Designing a minibinder for lipid A deacylase

Target, lipid A deacylase from Comamonadaceae (possibly a single domain): MKRMPWALAWGPLLLAAAWAATARPAAAQPLDLRPAGIMVQGGAGEEDAAIASVGLVWPWSLRRRLWGSELTGMTEAYGSLWRARDFDGGWQHYTQFNLVPMLRLRFAEGRSPWFAEAGIGVSLMDEVYRTPDKGFSTRFQFTDVVGAGRSFGADRRHELSLRLTHYSNAGIKKPNPGINYLQLRYGLWF

Starting binder, 63 residues: IINFGDDDSVSSAAKDLISLLFSMFNSSDNDDDDDDDPDDDPSQSLQIKAFIAQAELLVELLR

Predicted starting complex, target first:
């Protein structure tokens, strides 16, 4: 049995989970795992890959000024379904869980409906991704996100974002070809 | 005119993170079959640097 690769594959996930657990409210408050929003997103990736996701959103209490914008954060936890080419000329599917701390800059010191966002999180797939065009080596992948979007509706509770998502295992194990997705995200705050 | 560079540590860490993220997306196809050198995966270095830059930014934001 190979025990060392398993432990190395879980290390980044444990670090991200510990960080997410400690980035909650500044008061020494017990964990409140009640989400404050939902999100869905979907898009297309390299080599005919497609992705769709649904998840929950937890805002941080953090509010800062940066570069004339309002800096805030949130944690997203979402499940994803991937569709990819199979070796028999058909399609295969993968399921994945993502946990992503996101930072957001809302322009004009938070007065704008427009924002930019970015984050680096972690993910775990149900199987190692393998297609005729590329293969991963691990179920673990970093989830790298950059995007921009707009809020609308009452209290800015509706959001629409365009995102680039990059998956890579940082070379923990080879091969590490990675994959990029272009995605459209809808978010709704309760 | 007075420059309001408060949170210089936050600004520096955020610039590093953004630069690394942009670089990482620009180099995302490093695994084409033309290069099978296992020691020269530039996305590996960028990914780890970006993760560290994010961690540093978050530490500064909690101060």

The site lies mostly on the target's strands, where hydrophobic Leu103, Ile120, Phe142 and Val146 adjoin polar Asp144, His166 and Ser168. The binder's first helix runs from target Trp67 toward Asn180, and its second runs back from target Ala170 toward Trp60.

Structures and effects on binding are all computational predictions, not measurements. Mutations are always in the binder, and each mutant is compared with the parent sequence, the best design so far.

Would S28N, Q44T and L58I hurt the binder's grip on the target?

Prediction: Yes, they would weaken binding. Position 28, in the first helix, loses its hydrogen bond to target Asn180. In the second helix, Ile58 keeps target Trp60 but loses Trp19 and Leu103. A new hydrogen bond from Thr44 to the backbone of target Ala170 apparently cannot compensate.

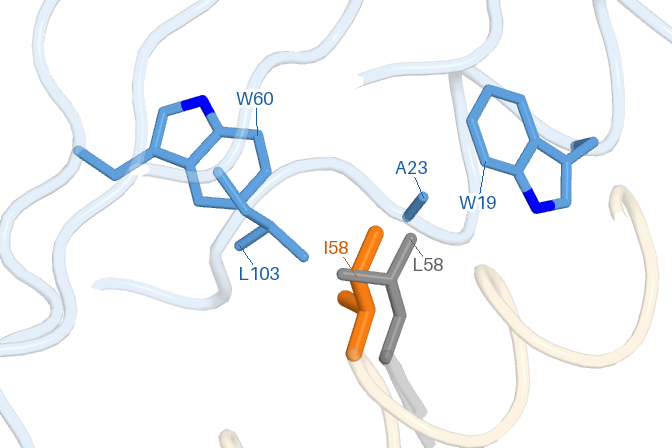
L58I with target Trp19, Trp60 and Leu103, showing the old side chain in gray, the new in orange and the target in blue. Here and below, any dashes link polar atoms that lie close in one sampled model; the description keeps to bonds found in a majority of the models.

Would S43I, L58I, E60A and R63Q together mature affinity?

Prediction: No, they erode it. Ile58 again keeps only target Trp60, while positions 43, 60 and 63 at most graze the target. Isoleucine branches closer to the backbone than leucine, which may cost it the reach this patch needs.

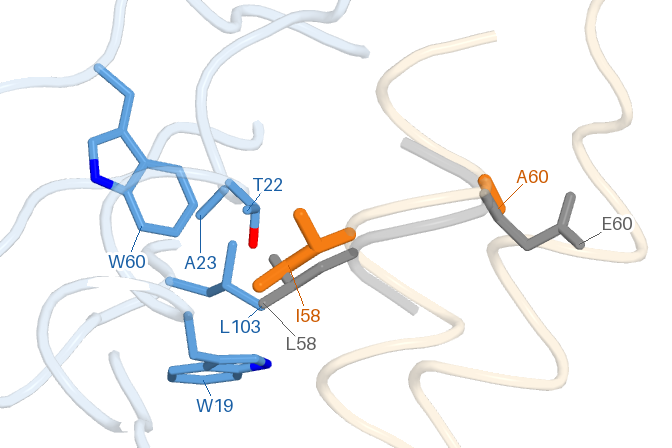
L58I and E60A with target Trp19, Trp60 and Leu103.

Do M24S, S28T, D37E and L58V make the binder less effective?

Prediction: Yes, far less effective. Ser24 replaces methionine's packing against target Asp144 with a hydrogen bond. Thr28 loses the bond to target Asn180, Glu37 loses a faint contact with target Lys174, and Val58 trades target Leu103 for Ala23. Several losses may add up here.

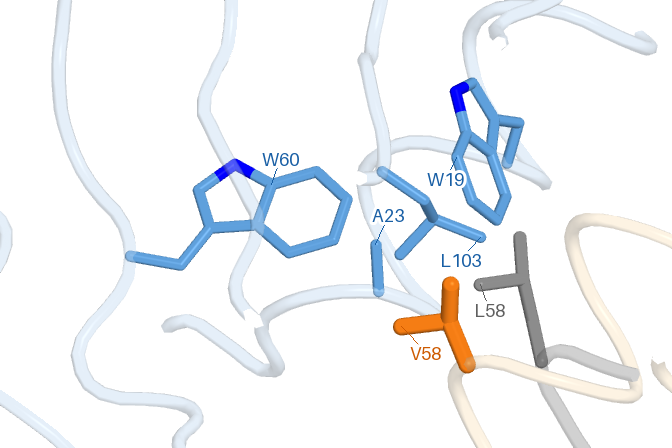
L58V with target Trp19, Ala23, Trp60 and Leu103.

Could I52T, Q54F and A55I weaken the interaction?

Prediction: Unlikely; they should strengthen it. In the second helix, Gln54 hydrogen bonds to the backbone of target Ile120. Phe54 gives up that bond but spreads across target Pro101, Leu103, Gly119 and Ile120, where glycine's lack of a side chain plausibly leaves room for a ring. Positions 52 and 55 make no lasting contact, though they could contribute indirectly. This mutant becomes the parent sequence.

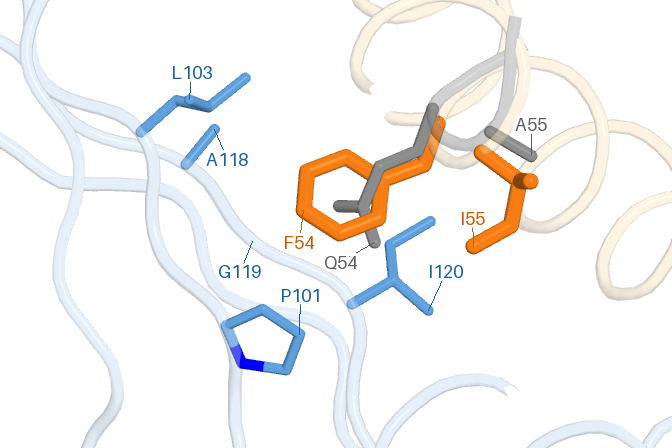
Q54F and A55I with target Pro101, Leu103, Gly119 and Ile120.

If M24N, D34A, L58E and E60W were the only differences from the parent sequence, would binding remain the same?

Prediction: No, it would fall sharply, and the binder cannot be placed reliably. In the parent, Met24 rests against target Asp144 and His166, and Leu58 against target Trp60 and Leu103. Burying a charged glutamate on the latter pair would probably be costly.

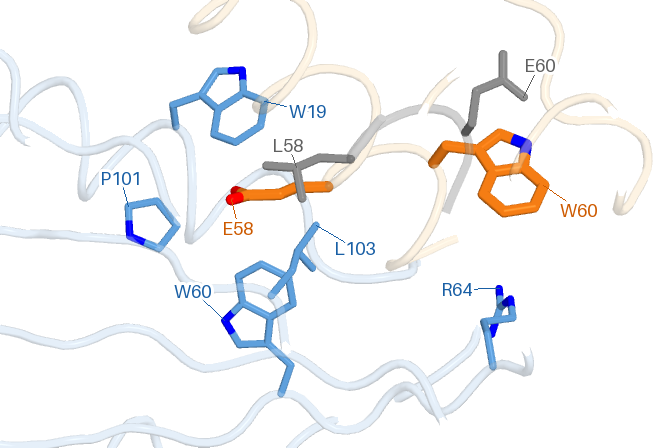
L58E and E60W with target Trp60, Arg64 and Leu103.

What is the effect of D41N, Q44F, F54Q and L58W on binding?

Prediction: Negative. Gln54 recovers its backbone hydrogen bond but gives up the ring's broad packing, and Trp58 exchanges target Leu103 for Pro101. Phe44 gains contact with target Ala170 and Asn41 brushes target Asn176, seemingly too little in return.

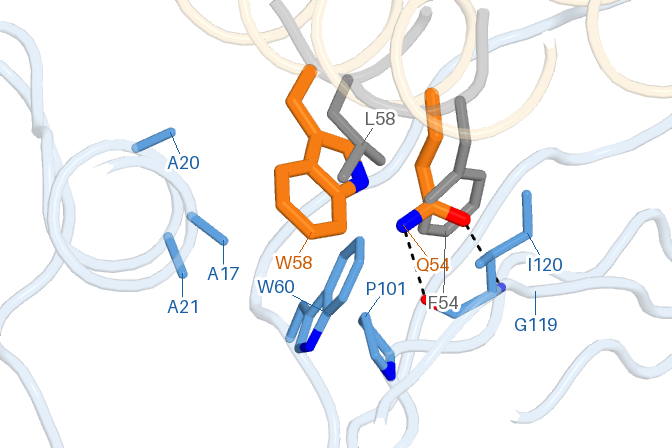
F54Q and L58W with target Trp60, Pro101, Gly119 and Ile120.

Would D40M, F54I and L62M loosen the binder's grip?

Prediction: Yes, greatly, leaving no dependable model of the complex. Binder positions 40 and 62 have no steady contacts to lose, so suspicion falls on Ile54, which is hydrophobic but may not cover target Gly119 as a flat ring does.

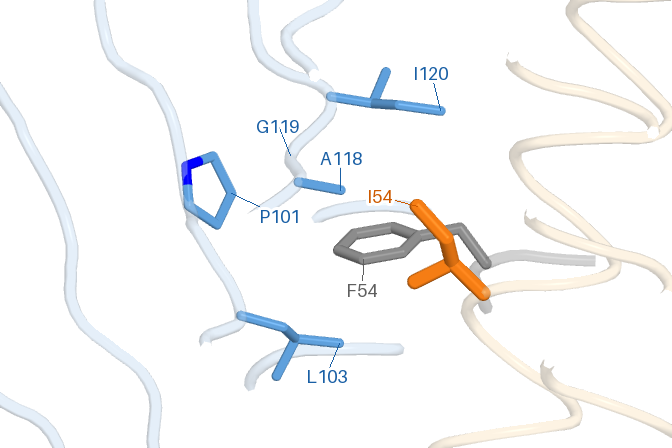
F54I with target Pro101, Leu103, Gly119 and Ile120.

Would L21F, N30Q, Q47Y and I48F count as affinity-maturing?

Prediction: No, they erode affinity severely, and the binding arrangement becomes uncertain. In the parent, Leu21 meets target Ile120 and Val146, Gln47 and Ile48 meet target Phe142 and Ala170, and Gln47 hydrogen bonds to target Asp144. Larger rings may crowd these contacts. Loop residue 30 is peripheral.

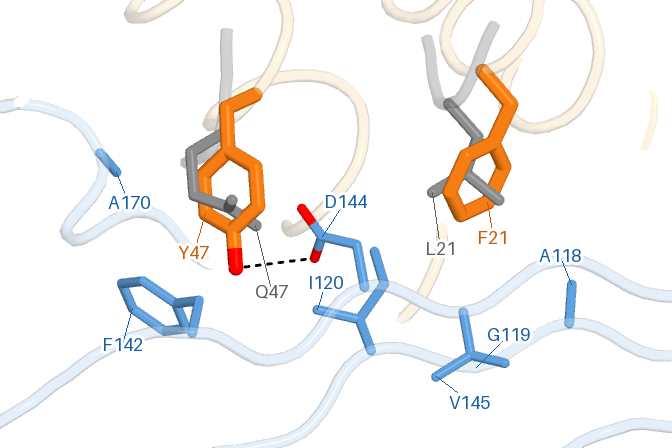
Q47Y and L21F with target Ile120, Phe142, Asp144 and Ala170.

Do L17F, P42R, S43V and F51I render the binder less effective?

Prediction: No, more effective. In the first helix, Leu17 only grazes target Ile120, whereas Phe17 settles against both it and Ala118. Ile51 keeps target Ile120 and Phe142, while Arg42 and Val43 make little or no contact. The binder shifts: Phe22 replaces Leu21 on target Val146, and Gln47 gains a hydrogen bond to the backbone of target Ser168. The gain may come from this refitting as a whole, and all four mutations enter the parent sequence.

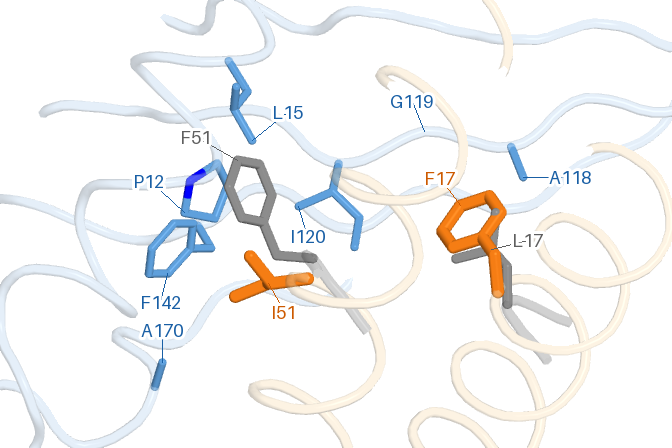
F51I and L17F with target Ala118, Ile120 and Phe142.

Could I18F, F22L, Q44W and L62V weaken the interaction?

Prediction: Yes, they likely do. Phe18 reaches beyond target Trp67 to Leu105 and Ala118, Leu22 keeps target Val146, and Val62 stays marginal. However, Trp44 largely loses glutamine's packing at target Ala170 and Gly171, and Gln47 loses its hydrogen bonds to target Ser168. The bulky indole may unsettle this end of the interface.

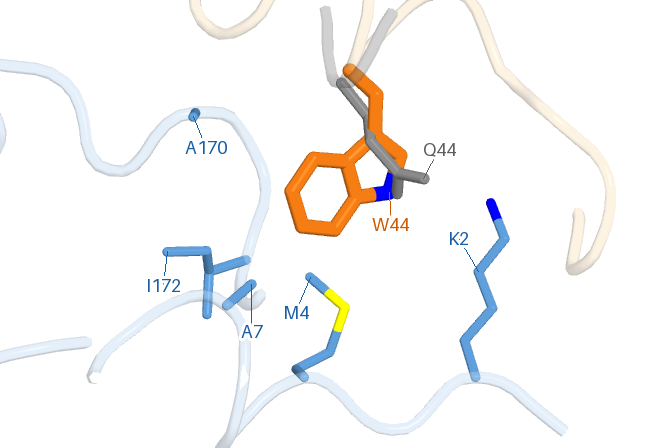
Q44W with target Met4, Ala170 and Ile172, the old binder overlaid on the new pose.

With only F17W, S28L, I51V and L62V changed, would binding remain the same?

Prediction: No, it would decrease. Trp17 and Val51 keep their predecessors' partners, and Val62 meets target Ala20 and Ala21. Leucine's side chain at 28 cannot hydrogen bond to target Asn180, and Gln47 again loses its bonds to target Ser168. These polar losses seem to outweigh the added packing.

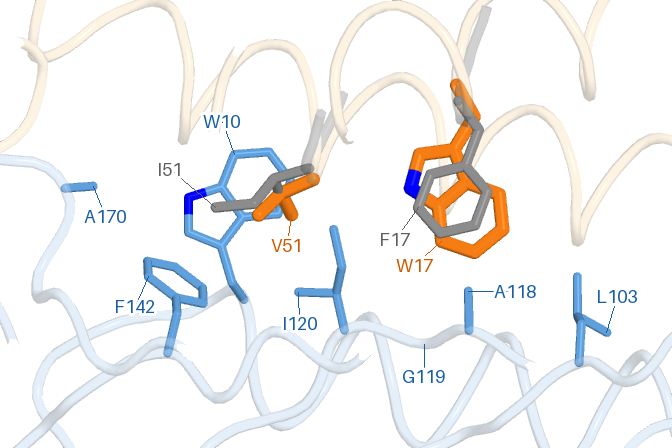
I51V and F17W with target Trp10, Ala118, Ile120 and Phe142.

In brief, how do F22R, A50D and F54Y affect binding?

Prediction: Very negatively, with no trustworthy placement of the binder. Arg22 brings charge to a position facing target Val146, Asp50 does so near target Ile120, and Tyr54 adds a hydroxyl over a nonpolar patch. Any of these could be costly to strip of water.

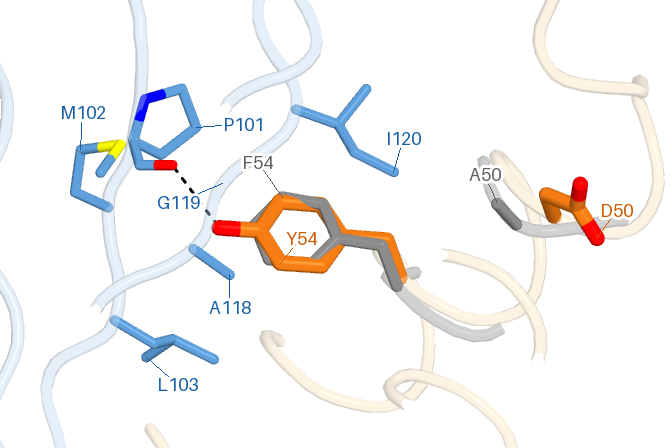
F54Y and A50D with target Pro101, Leu103 and Ile120.

Would I18L, M24V and D29A hurt the binder's grip?

Prediction: No, binding should hold about steady. Leu18 keeps target Trp67, and Val24 keeps target His166 but loses Asp144. Ala29 removes a negative charge near target Glu46, and Leu21 regains packing. Gains and losses may cancel, and the parent sequence is retained.

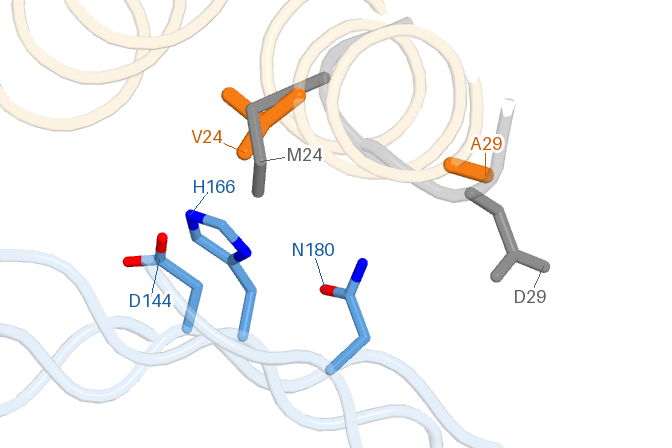
M24V and D29A with target Asp144, His166 and Asn180.

Would S11D, F17L and M24A mature affinity?

Prediction: No, they erode it sharply. Asp11 preserves the hydrogen bond to target Trp67, but Leu17 merely brushes target Ile120, and Ala24 scarcely reaches target His166. Shrinking both side chains probably leaves the first helix poorly supported, and Phe22 also loses target Val146.

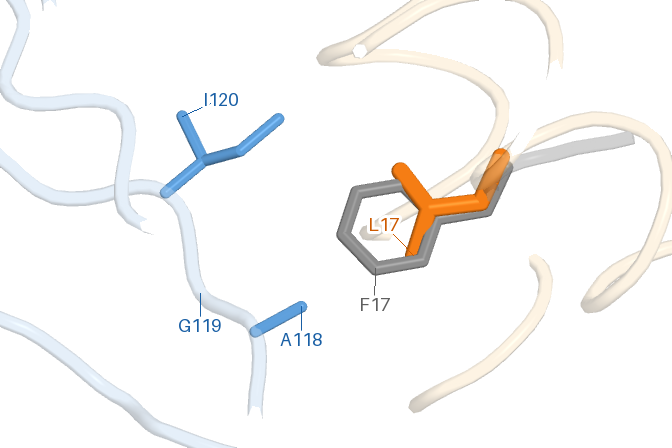
F17L with target Ala118, Gly119 and Ile120.

Do A14G, F22R, V43I and L57K make the binder less effective?

Prediction: Yes, far less, and its position on the target is unresolved. In the parent, Ala14, Phe22 and Leu57 lie against target Trp67, Val146 and Leu103, respectively. Glycine may destabilize the first helix, while arginine and lysine bring charge to hydrophobic partners.

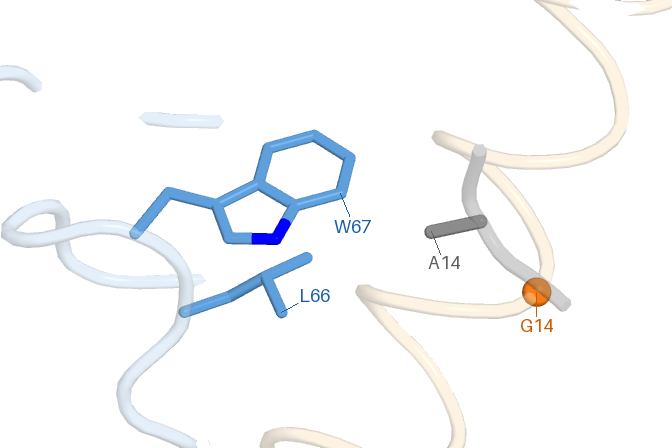
A14G with target Leu66 and Trp67, the mutant overlaid on the earlier design's pose.

Could F17L, A50M and L62Y weaken the interaction?

Prediction: Yes, likely by a lot. Met50 gains target Ile120 and Asp144, and Tyr62 meets the target's Leu62, but Leu17 loses the ring's packing. The binder shifts, breaking Gln47's bond to the backbone of target Ser168. The new contacts may come at the expense of overall fit.

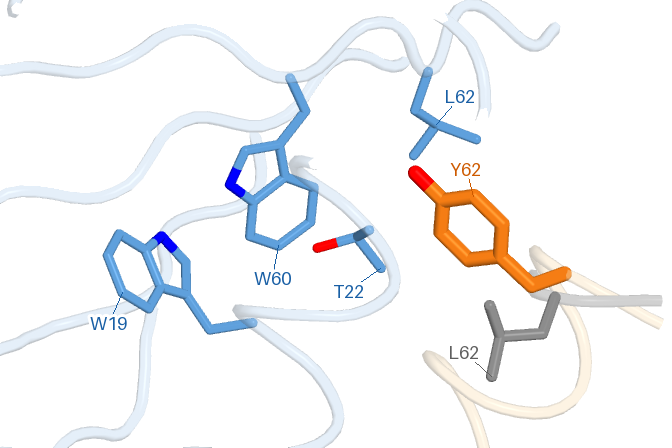
L62Y with target Trp19, Thr22, Trp60 and Leu62.

If F17M, I18V, M24R and L62N were the only changes, would binding stay the same?

Prediction: No, it would drop steeply. Arg24 forms a salt bridge with target Asp144 and a hydrogen bond to Ser168, but may compete with Gln47, which loses its bonds to the target's backbone. Met17 loses target Ile120 and Val18 loses target Trp67, while Asn62 picks up target Pro25.

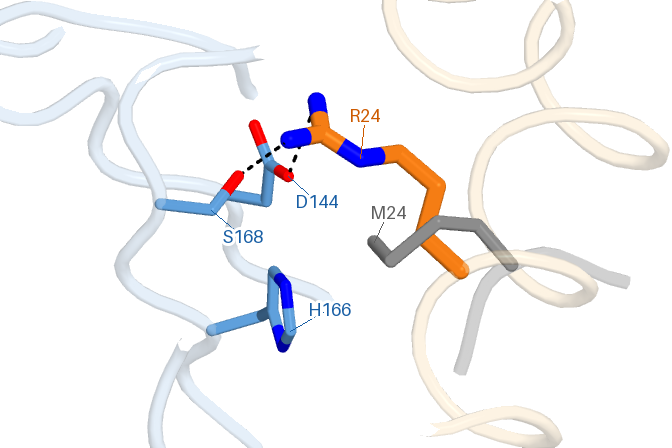
M24R with target Asp144, His166 and Ser168.

What is the effect of K15R, A50L, I55L and V59E on binding?

Prediction: Strongly negative. Arg15 stays on target Trp67, and positions 55 and 59 remain out of contact. Leu50 presses against target Ile120, which alanine only skims. Its bulk may displace other residues, since Phe22, Met24 and Gln47 each lose contacts, though this does not fully explain so large a drop.

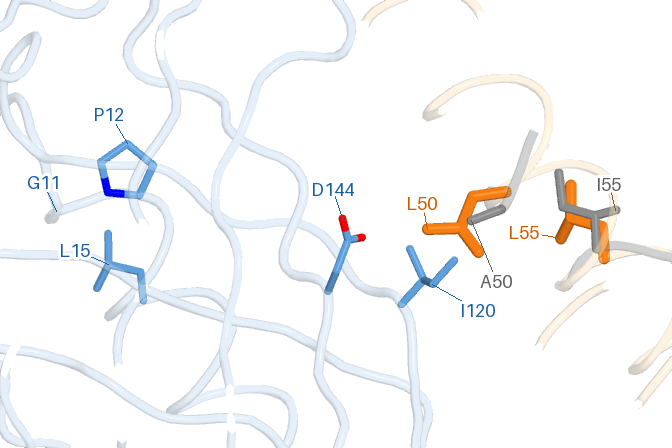
I55L and A50L with target Leu15, Ile120 and Asp144.

The best predicted design combines I52T, Q54F and A55I with L17F, P42R, S43V and F51I: IINFGDDDSVSSAAKDFISLLFSMFNSSDNDDDDDDDPDDDRVQSLQIKAITAFIELLVELLR

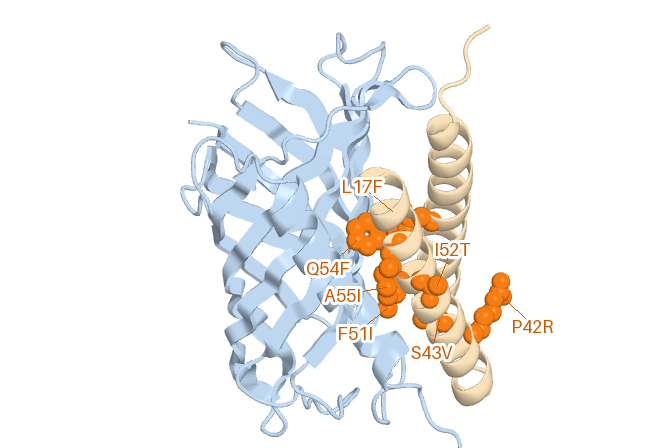
The final complex, with the target pale blue, the binder pale orange and side chains that differ from the start as orange spheres.

Because every mutant carries several mutations, preferences at single positions are inferences. The predictions favor phenylalanine at binder positions 17 and 54, covering the target's hydrophobic surface around Gly119 and Ile120, and leucine at 58, spanning target Trp19, Trp60 and Leu103. Nonpolar Phe22, Phe25, Ile51, Leu57 and Leu61 extend this face, while Ala14 and Ile18 hold target Trp67. At the polar end, they favor Gln47 bonding to target Asp144 and Ser168, Ser28 bonding to target Asn180, and methionine or perhaps valine at 24.

The predictions disfavor charge on the hydrophobic face, larger replacements for Ala50, and extra contacts gained at the cost of Gln47's hydrogen bonds.